The binder covered a mostly helical surface of a dehydrogenase from Halieaceae, where aromatic side chains lay among acidic residues and exposed backbone groups. It was a minibinder of 67 residues.

Target sequence: MNDQQYLQYCMQQWQTFADTFVQRTRSLDDQEPLRQLALACQAAGSDSASLYQEGPQLISRLFTLFPEFAPTVPRELLWFLGGECLHYMAEEEVLVYQQLDEARGEAAERGEVIDFEAARARLLK

Starting binder: SRSRFEEAVYEAFRPHPRLMKKVQEIIRRYRDDFDEEAILREIEALVAKEGDPELREALAELRRRLQ

Here is the predicted structure of the unmutated complex.
Amino acid sequence: MNDQQYLQYCMQQWQTFADTFVQRTRSLDDQEPLRQLALACQAAGSDSASLYQEGPQLISRLFTLFPEFAPTVPRELLWFLGGECLHYMAEEEVLVYQQLDEARGEAAERGEVIDFEAARARLLK
Amino acid sequence: SRSRFEEAVYEAFRPHPRLMKKVQEIIRRYRDDFDEEAILREIEALVAKEGDPELREALAELRRRLQ
């Protein structure tokens, strides 16, 4: 998985998260803060620059105001967004994702494909 | 403005997620005292150290967006 493929993979992960979030809040009035947050998350997924710019703040609001939804955020997205999002990750978790990034980059330089899900599962054990 | 500057950075460097972490760290250090010129100088130094032609192209794109 090269850098462009990884970017597309992370964008899809965010979009799936956001679409699920919007669906789970569909019965709430559009004025409800949780519903508004879900819609903002979906809008931020329109392109990667928007996601980098808006994502960390949206994640912070979710974790602060609606912590029961924190487990719904894929951990890899916290790593992908970086910056303030890294504060929600344990040190050992950060090291795992850093190793995955390095392995992905090395494999891409050799024109090889790694099984990203298998590598992640192995390292998170 | 900070928002416009950050948007241009993210647009230029979005193809390079591994470098983006380092770029975000540079920007974070100026959180309380935004200095576009200083941030840009540090990004330029980072790109020069990497020696990757694709990163030099990303830096050129950033400069165009800030014009």

Each variant was compared with the working design, the best one up to that point. All structures and outcomes were model predictions, untested by experiment.

## Design 1: R18→S

The R18→S variant seemed, in the model, to bind less strongly than the starting design. In the binder's second helix, R18 had formed a salt bridge with target D3 and rested against D101, though near the target's positive R104. Serine lacked that reach and charge, and the variant could not be placed reliably.

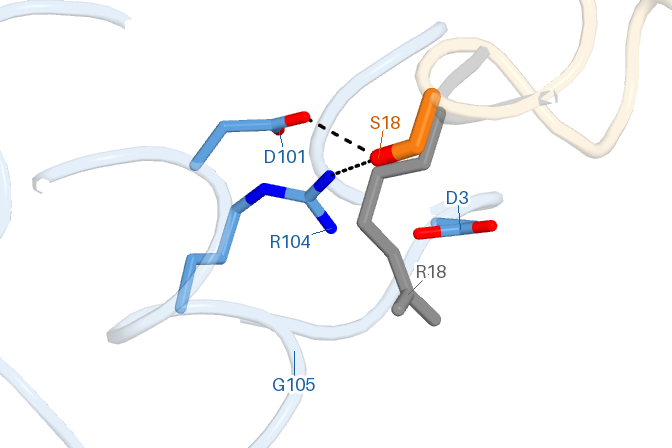
R18→S near target D3, D101 and R104, with the old side chain gray, the new one orange and target residues blue. Dashes in these pictures mark polar contacts in a single prediction; the text counts only contacts that most of the models share.

## Design 2: R18→M

The R18→M variant was expected to show weaker binding. Methionine kept much of arginine's length but gave no dependable binding geometry, suggesting that the charge facing target D3 mattered.

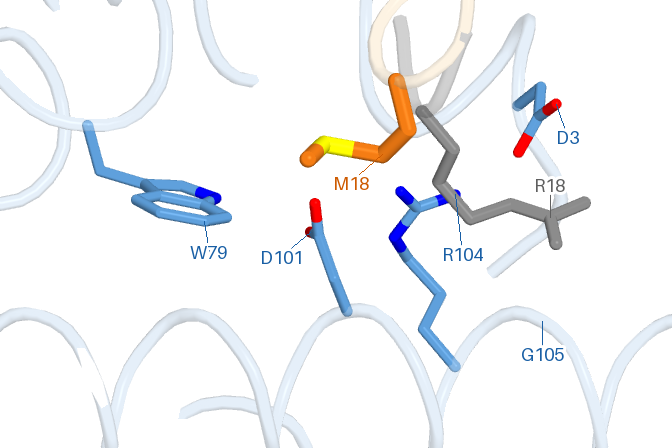
R18→M, laid onto the earlier pose, near target D3, D101 and R104.

## Design 3: Y10→E

With Y10→E, the result was a predicted looser binder. Y10, in the binder's first helix, had lain against target A49, Y52 and Q53. Glutamate probably could not replace that broad ring, although its placement was uncertain.

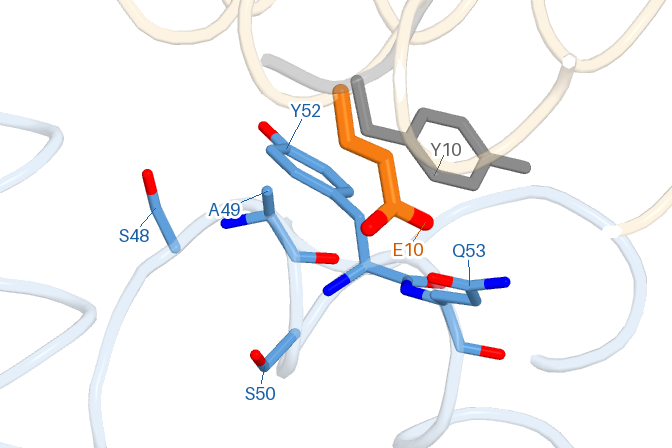
Y10→E, laid onto the earlier pose, beside target A49, Y52 and Q53.

## Design 4: M20→Y

Upon M20→Y, the complex was predicted to form about as readily. In the second helix, methionine had touched target Y52, whereas tyrosine met target Q98 with the binder sitting differently. The tie therefore did not show that the side chains were interchangeable, and M20 stayed.

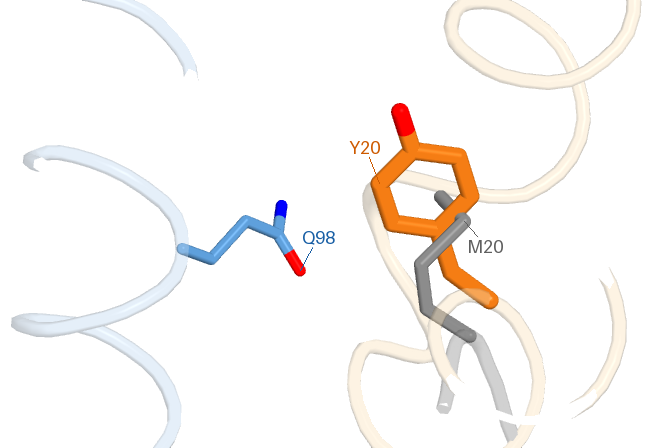
M20→Y beside target Q98, with the old binder laid onto the new pose.

## Design 5: P17→I

P17→I made predicted binding weaker. Proline, at the start of the second helix, had nestled against target D3 and Y6. Isoleucine may have been too bulky, but no trustworthy pose was available to confirm this.

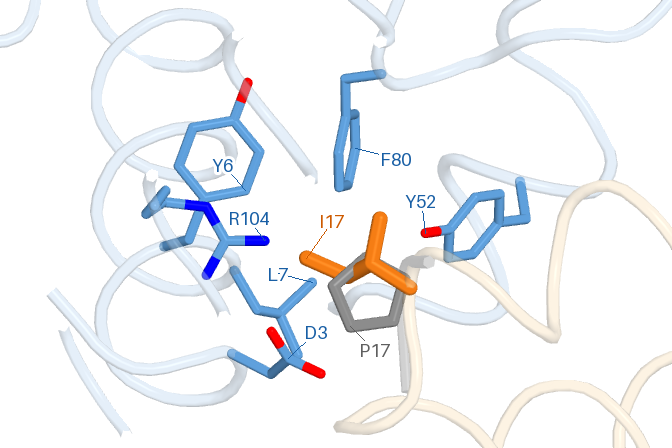
P17→I among target D3, Y6 and L7.

## Design 6: P17→T

Applied to the working design, P17→T favored binding in the model. Threonine kept the contacts with target D3 and Y6, reached L7, and hydrogen-bonded to D3 through its backbone. Binder R18 also gained a backbone hydrogen bond to target D3 and a salt bridge with target E109. Unlike proline, threonine has a backbone NH, which probably helped the aspartate cap the helix. The replacement was kept.

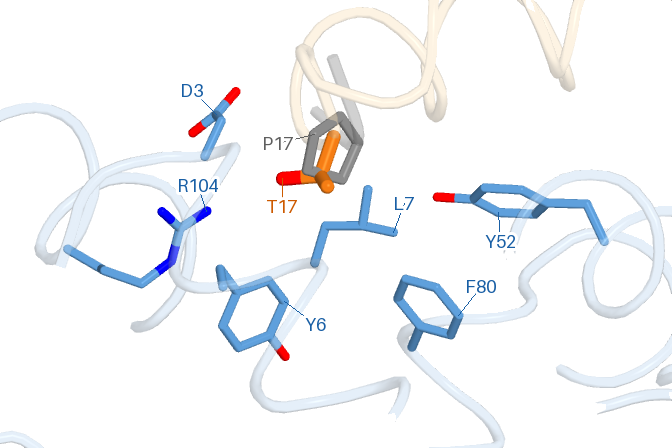
P17→T among target D3, Y6 and L7.

## Design 7: R18→L

The R18→L variant appeared, by prediction, to bind far less strongly. Arginine had by now paired with target D3 and E109 while lying against D101 and G105. Leucine offered these acids no charge, and no convincing arrangement emerged.

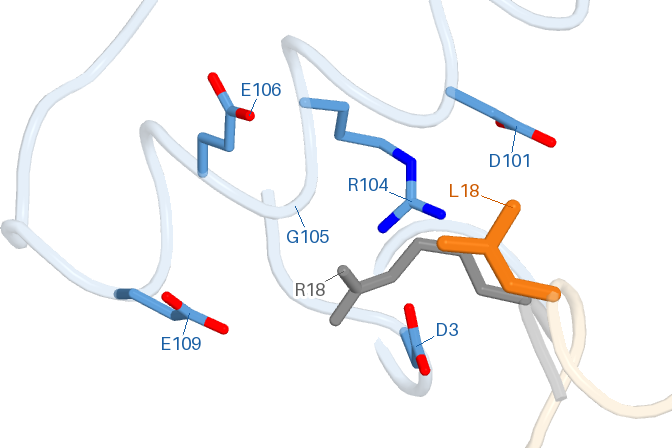
R18→L near target D3, D101, G105 and E109.

## Design 8: R14→A

The R14→A variant was expected to show far stronger binding. Arginine, late in the first helix, had only grazed target L7 and S48, whereas alanine settled against target Y52. Removing a long, poorly engaged side chain probably allowed a closer fit. A14 joined T17 in the working design.

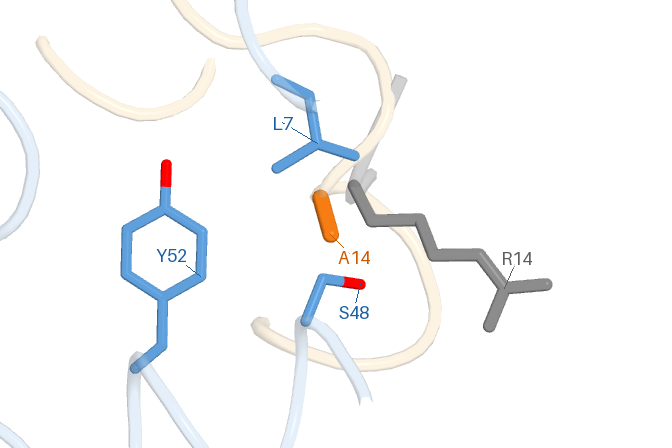
R14→A beside target L7, S48 and Y52.

## Design 9: I27→L

With I27→L, the binder was predicted to be about as tight. Neither side chain made lasting contact with the target from this second-helix position. Hydrogen bonds appeared from the backbone of binder S3 to target Q53 and from binder T17 to target R104, without evident benefit. I27 remained.

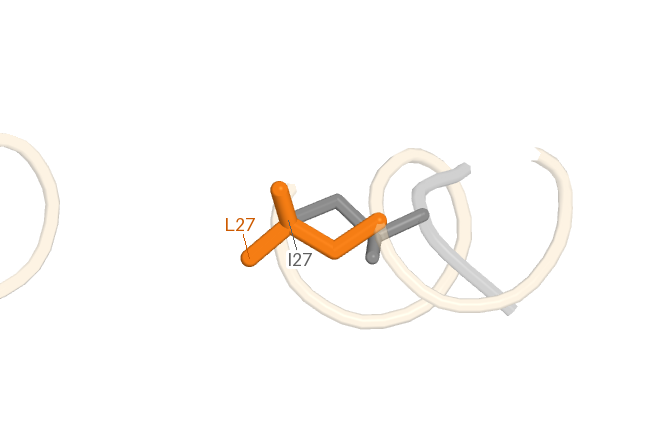
I27→L, with no target residue close enough to be drawn.

## Design 10: R18→V

Upon R18→V, the modelled complex formed far less readily. Valine retained only the contact with target D101, giving up the salt bridges. Binder P15 and T17 also lost their backbone hydrogen bonds to target Q4 and D3, so arginine apparently helped seat its neighbors.

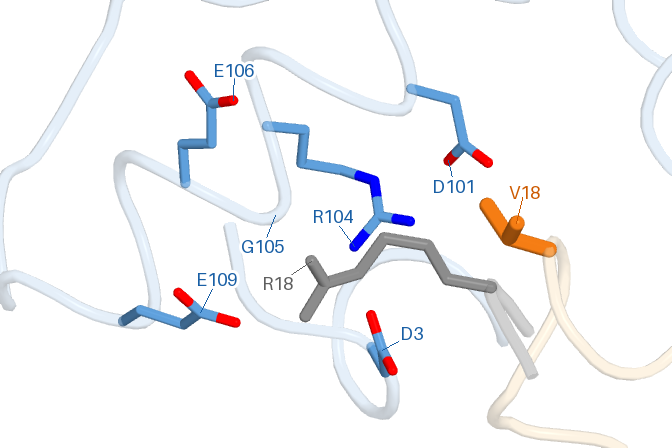
R18→V near target D3, D101 and E109.

## Design 11: P15→H

P15→H weakened computed binding. In the binder's connecting loop, proline had made a backbone-to-backbone hydrogen bond with target Q4, while histidine leaned on target L7 instead. The rigid proline may have shaped the loop for that bond.

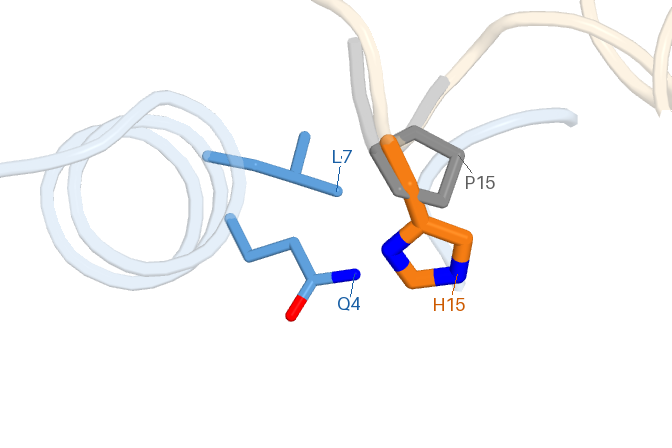
P15→H beside target Q4 and L7.

## Design 12: S3→E

Applied to the working design, S3→E was roughly neutral for predicted binding. Serine, early in the first helix, had hydrogen-bonded to target Q53, which glutamate merely brushed. A new hydrogen bond between binder T17 and target R104 may have compensated. S3 was retained.

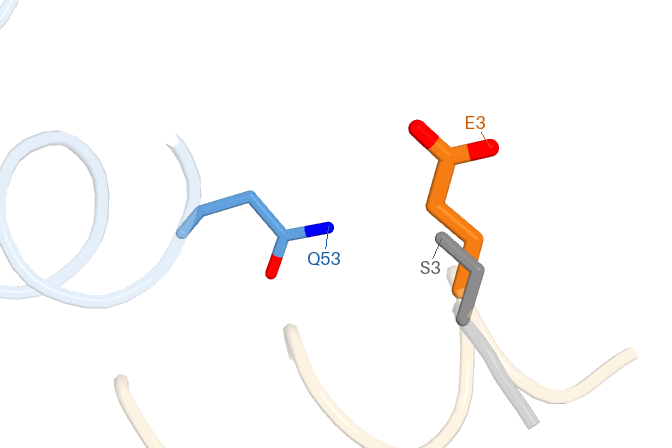
S3→E beside target Q53.

## Design 13: E7→R and R28→N

The variant with E7→R and R28→N seemed to bind about as strongly in the model. In the first helix, glutamate had rested on target Q53. Arginine added a salt bridge with target D47, contact with A49, and hydrogen bonds to S50 and Q53. In the second helix, asparagine gave up faint contacts with target E84 and H87. The richer contacts did not explain the tie, and neither replacement was kept.

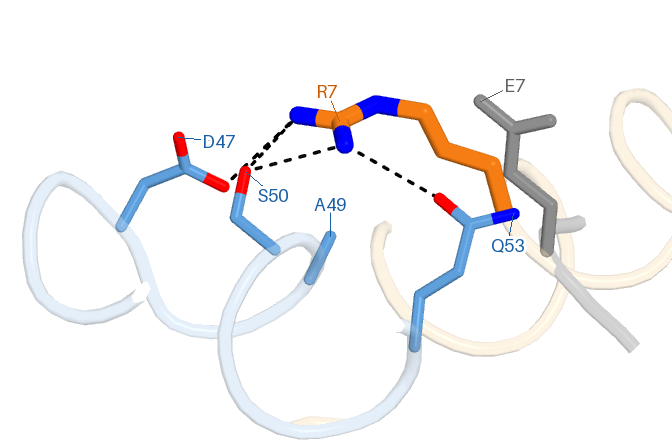
E7→R among target D47, A49, S50 and Q53.

## Design 14: A14→W and K21→F

The variant with A14→W and K21→F was expected to show far weaker binding, and its position on the target was unresolved. Tryptophan may have crowded target Y52, where alanine had fitted. Binder K21, in the second helix, had lain against target W79 and F80 and hydrogen-bonded to their backbone, bonding that a phenylalanine ring could not supply. Neither replacement could be blamed alone.

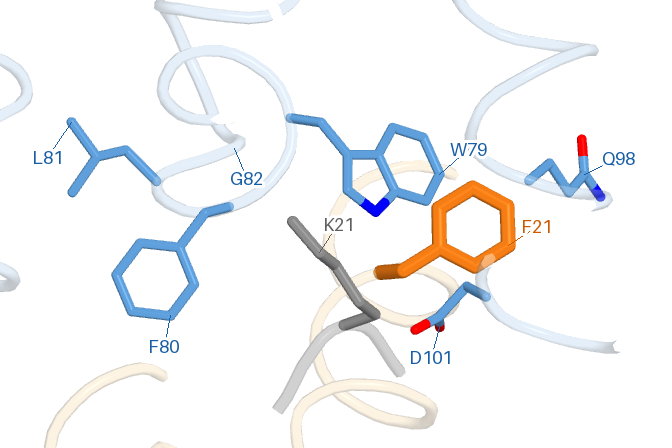
K21→F near target W79, F80 and L81.

## Design 15: T17→Y

With T17→Y, the result was a predicted looser binder. Tyrosine reached target F80 and hydrogen-bonded to W79 and D101, but the backbone bond to target D3 disappeared, as did that between binder P15 and target Q4. Binder Y10 and E11 also left target A49. The large ring apparently shifted the binder at a cost its new contacts did not repay.

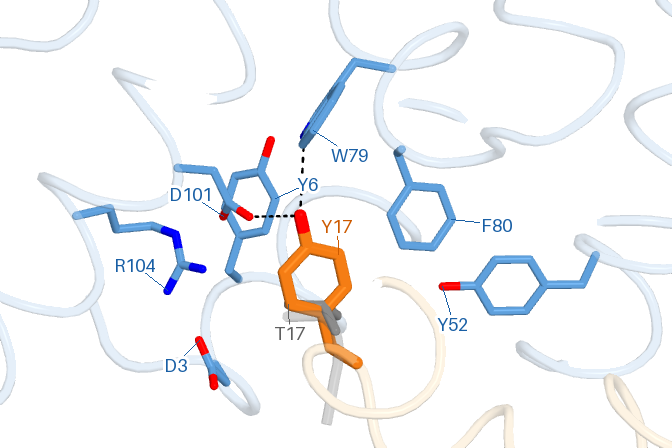
T17→Y among target D3, Y6, W79, F80 and D101.

## Design 16: E7→A and L19→F

Upon E7→A and L19→F, the complex was predicted to form more readily. Alanine only skimmed target Q53, where glutamate had rested, and second-helix position 19 scarcely met target D3 before or after. These contacts did not account for the gain. Reduced repulsion from an acidic target or better internal packing may have contributed, but the replacements were not tested separately. Both were carried forward.

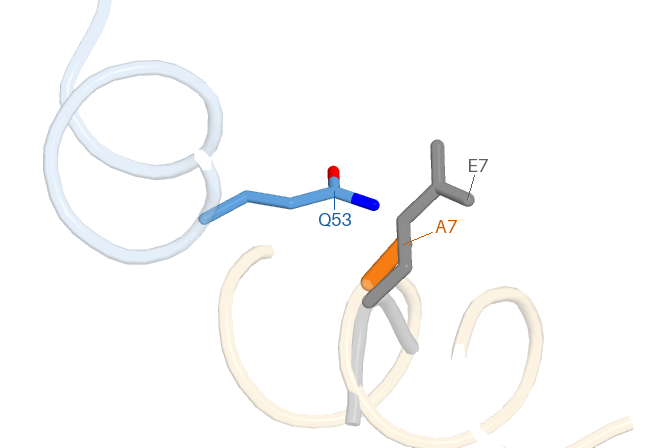
E7→A beside target Q53.

## Design 17: T17→P

T17→P made predicted binding far weaker. Proline still touched target D3 and Y6, but the backbone hydrogen bonds from binder positions 17 and 18 to D3 vanished. So did the bonds from binder P15 and S3 to target Q4 and Q53. This reversal of design 6 supported the value of a free backbone NH.

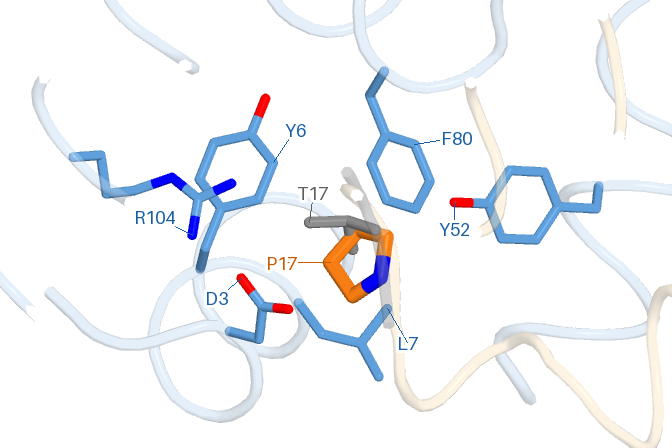
T17→P among target D3, Y6 and L7.

## Design 18: T17→H

Applied to the working design, T17→H disfavored binding in the model. Histidine preserved the backbone bond to target D3 and added hydrogen bonds to Y52 and D101. However, it lost contact with target L7, and binder P15 lost its bond to target Q4. As with tyrosine, a ring seemed to disturb the adjoining loop.

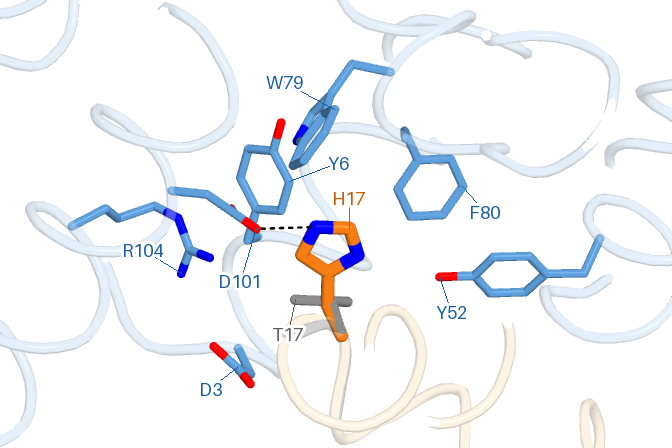
T17→H among target D3, Y6, Y52 and D101.

## The final design and the target's preferences

Design 16 ranked best, with predicted binding far stronger than at the start. It carried E7→A, R14→A, P17→T and L19→F.

Final binder: SRSRFEAAVYEAFAPHTRFMKKVQEIIRRYRDDFDEEAILREIEALVAKEGDPELREALAELRRRLQ

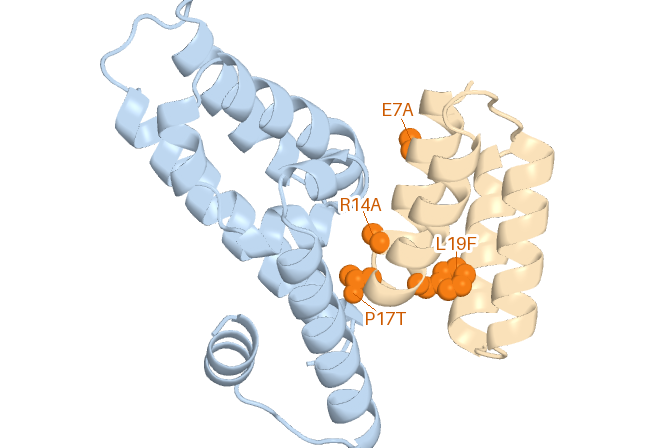
The final complex, with the target pale blue, the binder pale orange and side chains that differ from the start as orange spheres.

The predictions favored a binder whose second helix began against target D3. This called for compact threonine at position 17, with its backbone NH available, and arginine at 18 to pair with target D3 and E109. Proline at 15 suited the backbone bond to target Q4. Around target Y52, the preferred binder residues were aromatic Y10 and small A14, with M20 alongside. Binder K21 and Q24 offered hydrogen bonds to the backbone of target W79 to L81, although neither was varied alone. Alanine at 7 and phenylalanine at 19 were favored as a pair.

The predictions argued against uncharged replacements at 18, proline or bulky side chains at 17, histidine at 15, arginine at 14 and glutamate at 10. Extra side-chain contacts did not pay when they came at the expense of the backbone hydrogen bonds to target D3 and Q4.